# Nanobody edits against an AraC effector-binding domain-containing protein

Target, an AraC effector-binding domain-containing protein from Actinomycetes: MTDTPDPSYLHAEPRTAVEFLEITRVPTVVRKMTDHPMSDMAAVFDSTFTALFPLLEVEGIKPVGPAFSLHHRMPTETSTFEVGVPVDRLLAEAVTTDSGVVLESSSLPGGSIATVSHLGPYDDLGEAWDEFTGRVMDGGAAPQLPFWEVYVTEPGPGADPASMRTDLYTMVGD

Starting nanobody (both chains are numbered sequentially): DVQLQESGGGLVQAGGSLRLSCAASGSITEFYEAGWWRQAPGKEREFVARIGLGGSKKLADSVKGRFTISIDSAENTLALQMNRLKPEDTAVYYCFAESEDKYWGQGTQVTVSS

The predicted pose of the binder on its target:
């Protein structure tokens, strides 16, 4: 049995303080959305993963980390973003699934990043991002696009909101 | 360089409303933060509202429930809707955006009469 190494941005333990890392580019399989309503994110996630995991199984491609969303700009009522998982091997070409979802190869960026773990409910992510970017700037760095969230825990019926973990990532520059 | 231009200021009676707009020469959504600050005569500039990464919106306690911040991507403008205005809201309002550098508008006067 051969395990693929975890992506360099992942860490088993939550990061309770902001950490600055140098990471490598990570191959992904994603659905891309352009100027799509943020109010529709739950539906985008549900339809994307309903299509994604069967495709990866058929293709013999292994997810190597939790689901993420990566944003190419500051969200407004809409955003331009990617939803998917990191993978051990890319798709050869884009696939339109039976449900009409288009899945394709992409990547999470390599380079200098800042990261922190948010422990708590999704409703607090806005405040978490605000605190996170403030602490990045206090550390002497400037947040840059893109940014992404990694959903380490999956929500479900009866899930304890206090035990939820979402890891936050932003590119940084001087 | 990015240039920011405020509009929509003016004189309004207490209880009234105004909508401020900030036009940018570059794309506002490419910043990690955009917002509004204000400065009343003889006072330091104070925070009013911002939008940041992750789609977060934050408003100062003094304006929560009365002011709303938004970005119109199609118009490439940052907006501040100000309702139920009070005389203490009288100030010059400045548009602000930040990426690697900080950018400020020249300000627009809001005067709220009793």
């Amino acid at each position: 049995m051969t395990d693929t190494p975890d992506p360099s941005y992942l860490h088993a333990e939550p990061r309770t303080a902001v950490e600055f890392l140098e990471i490598t580019r990570v191959p992904t399989v994603v659905r891309k959305m352009t100027d799509h309503p943020m109010s529709d994110m739950a539906a985008v996630f549900d339809s994307t993963f309903t299509a994604l995991f069967p495709l990866l199984e058929v293709e013999g491609i292994k997810p190597v980390g939790p689901a993420f969303s990566l944003h190419h700009r500051m969200p407004t009522e809409t955003s331009t973003f990617e939803v998917g998982v990191p993978v051990d091997r890319l798709l050869a070409e884009a696939v339109t699934t039976d449900s009409g979802v288009v899945l394709e190869s992409s990547s999470l960026p390599g380079g200098s990043i800042a990261t922190v773990s948010h422990l708590g409910p999704y409703d607090d992510l806005g405040e978490a991002w605000d605190e996170f970017t403030g602490r990045v700037m206090d550390g002497g760095a400037a947040p840059q696009l893109p940014f992404w969230e990694v959903y380490v825990t999956e929500p479900g019926p009866g899930a304890d909101p206090a035990s939820m973990r979402t890891d936050l990532y932003t590119m940084v520059g001087d | 360089d990015v240039q920011l231009q405020e509009s929509g200021g003016g004189l309004v009676q207490a209880g009234g409303s105004l909508r401020l707009s900030c036009a940018a020469s570059g794309s506002i959504t490419e910043f990690y933060e955009a917002g509004w600050w204000r400065q009343a005569p003889g006072k330091e500039r104070e925070f009013v509202a911002r939008i940041g990464l992750g789609g977060s919106k934050k408003l100062a306690d003094s304006v929560k429930g009365r002011f709303t911040i938004s970005i119109d991507s199609a118009e490439n403008t940052l907006a501040l809707q100000m309702n139920r205005l009070k005389p203490e809201d009288t100030a010059v309002y400045y548009c602000f955006a930040e990426s690697e550098d900080k950018y400020w508008g020249q300000g627009t006067q809001v005067t709220v009469s009793s």

All structures and binding effects here are predictions from computer-built interfaces, not measurements.

1. The first mutant combines Y32→F (CDR1), L53→F (CDR2) and E100→R (CDR3), and is a poorer predicted binder than the starting design. Originally, the nanobody's Y32 rests on target M137 and P143, L53 on target W129, T133 and F147, and E100 hydrogen-bonds to target Q144. The mutant cannot be placed reliably, so no single edit can be blamed. The starting design remains the current lead.

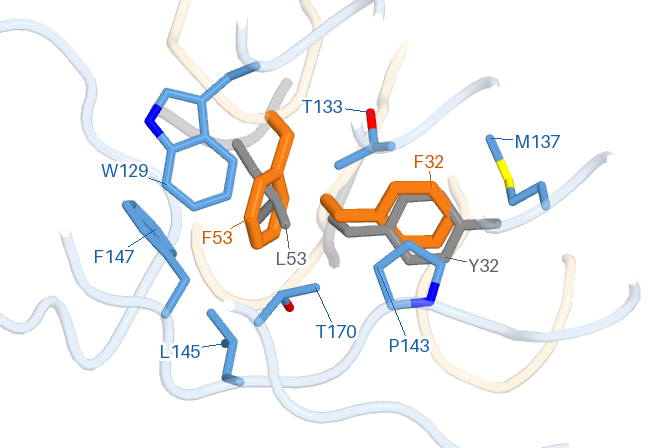
L53→F and Y32→F near target W129, M137, P143 and F147, with old side chains gray, new ones orange and target residues blue. Each close-up shows one of several predicted models, with close polar atoms joined by dashes; the text follows the consensus of the predictions, so the two can differ.

2. Pairing Y32→F with S56→Q in CDR2 gives a better predicted binder. F32 keeps the contacts with target M137 and P143, nonpolar partners that may suit a ring without a hydroxyl. Q56 still meets target G126 and adds D130. Both edits enter the current lead, with the credit undivided.

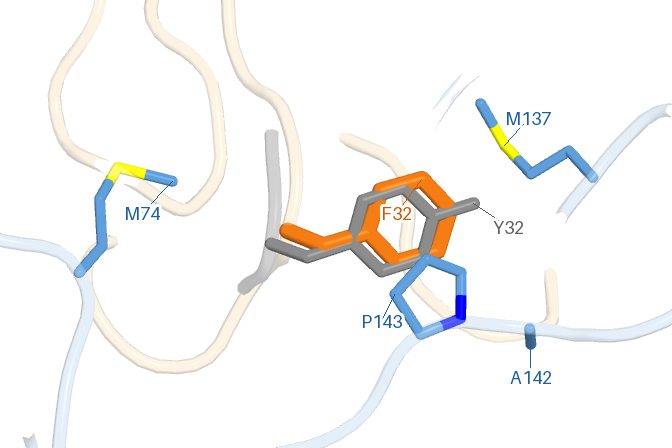
Y32→F beside target M74, M137, A142 and P143.

3. With E33→Q in CDR1, the nanobody is again a better predicted binder. Both side chains only graze target M74 and M137, and framework S73 loses its hydrogen bond to target T76, so the contacts do not explain the gain. Removing a charge near two methionines may help. Q33 is carried forward.

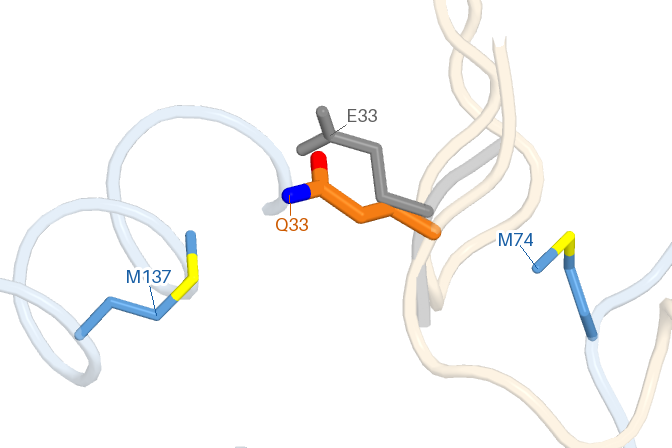
E33→Q near target M74 and M137.

4. G55→F in CDR2 yields a comparable predicted binder. Glycine only brushes target P75, whereas the ring lies against P75, T76 and E77. Neighboring contacts rearrange, and the added surface brings no net benefit. The current lead keeps G55.

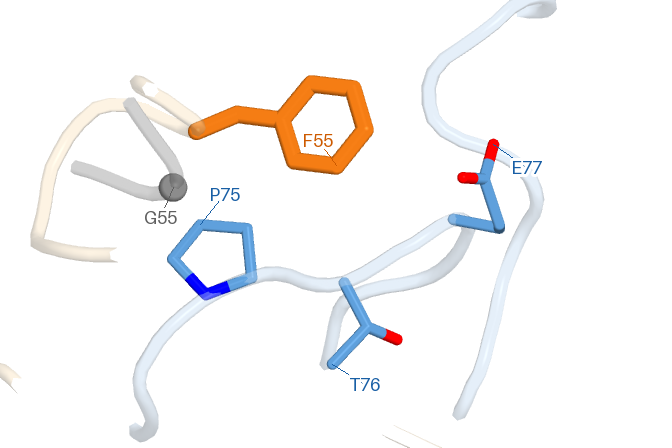
G55→F beside target P75, T76 and E77.

5. The R50→H mutant, edited in CDR2, is a much poorer predicted binder. A salt bridge to target D130 becomes a hydrogen bond, and a new bridge from nanobody K57 to target E77 does not compensate. Histidine is shorter and mostly neutral, which suggests that D130 needs arginine's reach and charge. R50 stays.

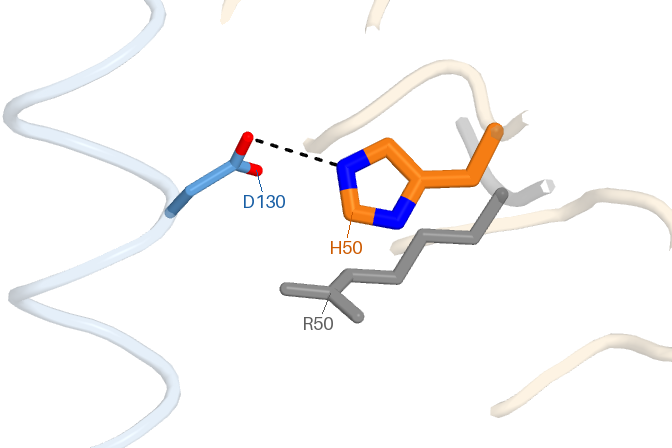
R50→H next to target D130.

6. E30→D in CDR1 makes neither a better nor a poorer predicted binder. Either acid makes only glancing contact with target L145, so shortening it probably has little to disturb. The current lead is unchanged.

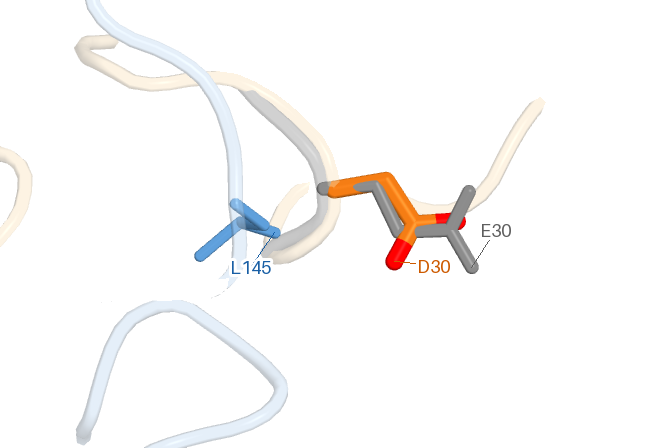
E30→D near target L145.

7. Making G52→L in CDR2 produces a far poorer predicted binder. The glycine sits at the edge of contact with target M74, and the mutant has no dependable binding pose. Leucine may not fit, or the loop may need backbone angles that favor glycine. G52 is retained.

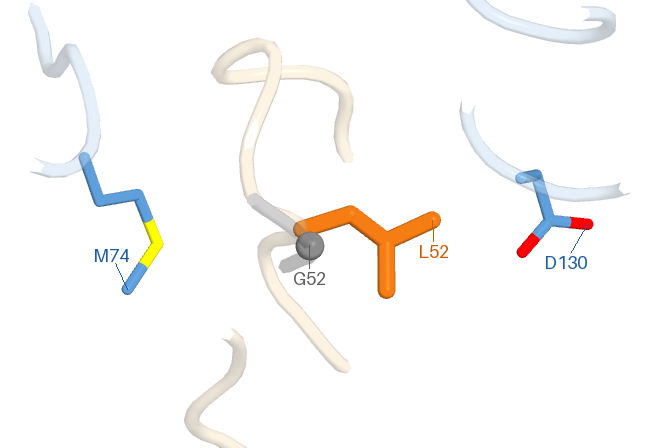
G52→L near target M74 and D130.

8. T29→N in CDR1 gives a much poorer predicted binder. Like threonine, asparagine lies against target R73 and keeps a backbone-to-backbone hydrogen bond with target M74, so these contacts leave the drop unexplained. Threonine's compact, branched shape may support the local backbone better. The current lead keeps T29.

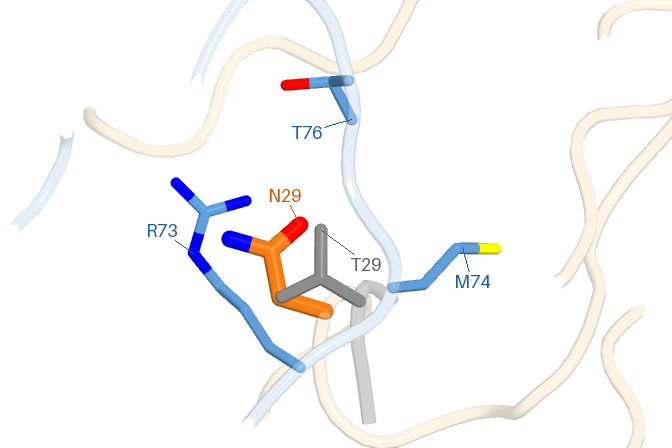
T29→N beside target R73, M74 and T76.

9. Q56→S restores the original CDR2 residue, and the result is a better predicted binder. In the current lead's model, Q56 touches target G126, W129 and D130, and the smaller serine reaches all three too. It may let the loop sit more comfortably against this helix. S56 is carried forward, and the reversal suggests that Y32→F drove the gain in mutant 2.

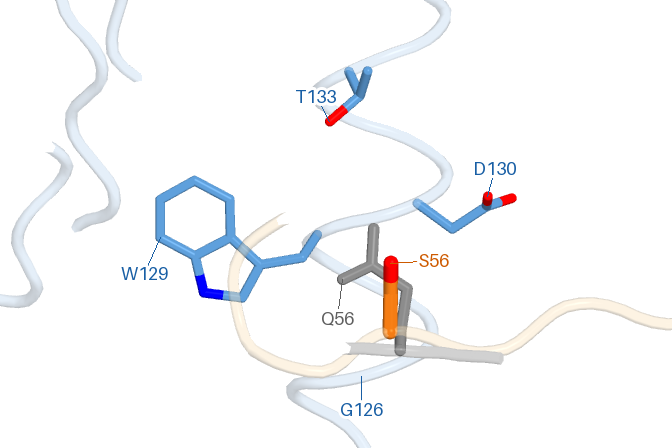
Q56→S against target G126, W129, D130 and T133.

10. With K58→R in CDR2, the mutant is about as good a predicted binder as the current lead. Arginine keeps lysine's contact with target D130 and adds a salt bridge. That aspartate already has nanobody R50 as a partner, so another bridge may be worth little. K58 stays.

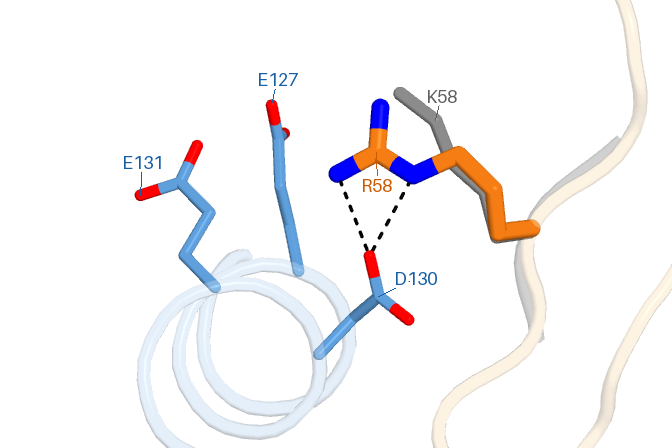
K58→R near target E127, D130 and E131.

11. T29→L in CDR1, with L53→M and G54→D in CDR2, makes a far poorer predicted binder. L29 keeps the backbone hydrogen bond to target M74 but no longer nestles against that residue. M53 gives up target W129, keeps F147 and gains T133, P143 and Q144. D54 presses a charge against target W129 and F147, rings that glycine hardly reaches. Any of these could be costly, and none is kept.

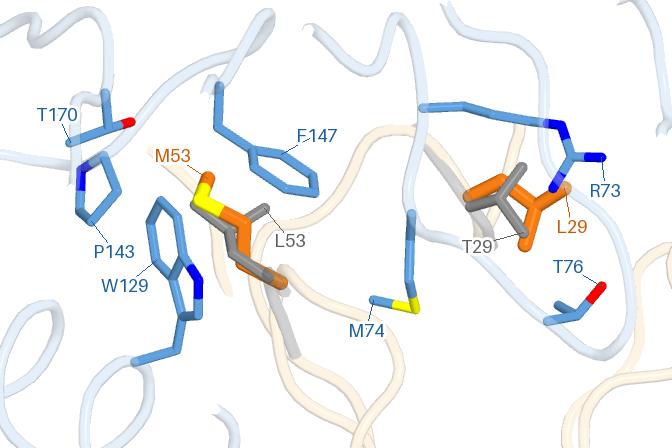
L53→M and T29→L near target R73, M74, W129, P143 and F147.

12. The mutant carrying T29→Y and K58→Y is a much poorer predicted binder. In the current lead, T29 fits against target R73 and M74, and K58 against target D130; the mutant has no trustworthy pose. Bulk at 29 is a plausible cause, but the lost charge at 58 could also matter. Both edits are dropped.

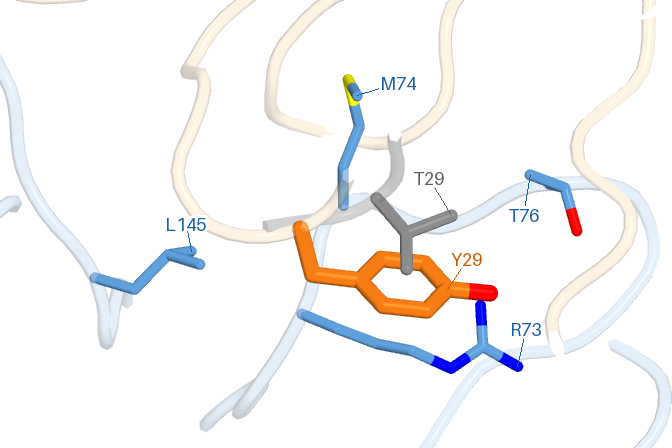
T29→Y near target R73, M74, T76 and L145.

13. Together, I51→V and L53→F in CDR2 and S99→G in CDR3 give a better predicted binder. F53 retains leucine's contacts with target W129 and F147 and adds M74, P143, Q144 and L145. V51 draws back from target M74, while position 99 still only skims target A142. The ring filling a largely hydrophobic pocket is the likeliest explanation, although it is never tested alone and also appears in the poorer mutant 1. All three edits join the current lead.

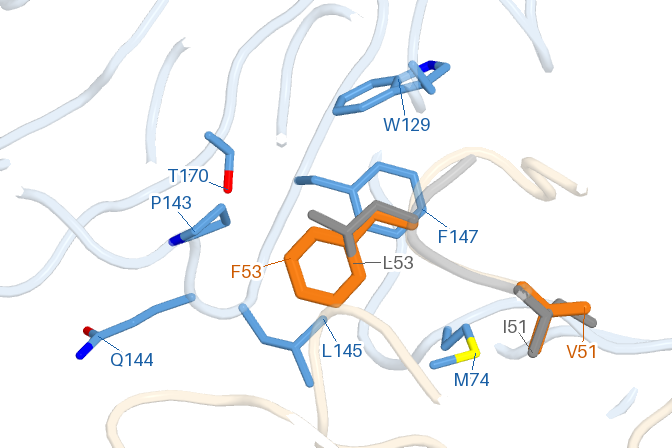
L53→F and I51→V among target M74, W129, P143, L145 and F147.

14. Three CDR2 edits, V51→L, G55→L and S56→I, result in a poorer predicted binder. L51 restores close contact with target M74, L55 reaches target M38, P75 and T76, and I56 trades target W129 for E127. Meanwhile, nanobody F53 loses target P143 and framework I71 loses target M74. The combined bulk may displace useful contacts, and the current lead stands.

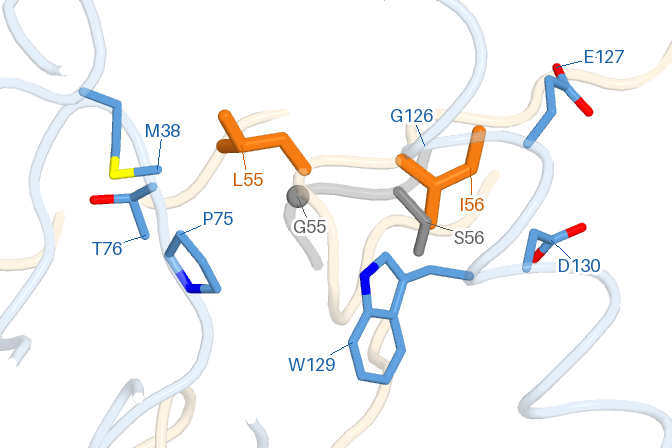
S56→I and G55→L near target M38, P75, T76, G126, E127 and D130.

15. G54→W in CDR2 leaves the nanobody a poorer predicted binder. Glycine lightly touches target P75, G126, W129 and F147. Tryptophan lies against all four plus M74 and D130, and makes a backbone hydrogen bond to D130. However, the nanobody adopts a different pose, suggesting that the original arrangement has no room for the ring. G54 stays.

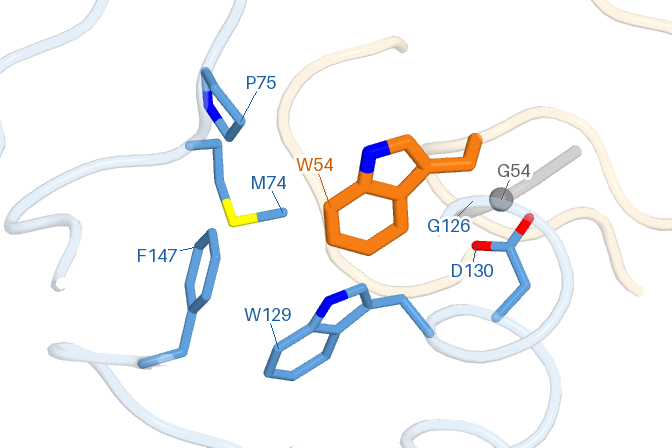
G54→W near target M74, P75, W129, D130 and F147, with the old binder overlaid on the new pose.

The best design overall is mutant 13, which carries Y32→F, E33→Q, I51→V, L53→F and S99→G. It is a far better predicted binder than the start, and its interface is modelled with confidence.

Final sequence: DVQLQESGGGLVQAGGSLRLSCAASGSITEFFQAGWWRQAPGKEREFVARVGFGGSKKLADSVKGRFTISIDSAENTLALQMNRLKPEDTAVYYCFAEGEDKYWGQGTQVTVSS

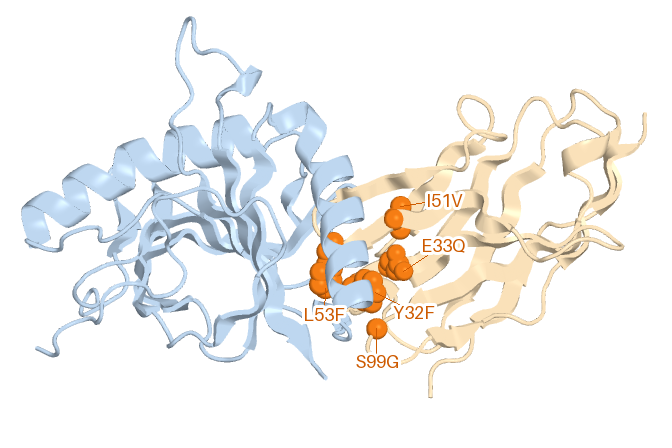
The final complex, with the target pale blue, the binder pale orange and side chains that differ from the start as orange spheres.

The predictions favor two nonpolar rings on the nanobody: F32 against target T133, M137 and P143, and, with less direct evidence, F53 in the pocket lined by target M74, W129, L145 and F147. They favor a long, positive R50 opposite target D130, with either lysine or arginine at nanobody position 58. Nanobody T29 belongs against target R73 and M74, a neutral glutamine is preferred at 33, and a small serine suits 56. Nanobody I71 on target M74 and T76, and E100 hydrogen-bonded to target Q144, complete the modelled interface, though neither is tested alone.

The predictions argue against replacing nanobody T29, putting histidine at 50, or adding bulk at G52 and G54. Extra contacts at nanobody position 55 bring no predicted benefit.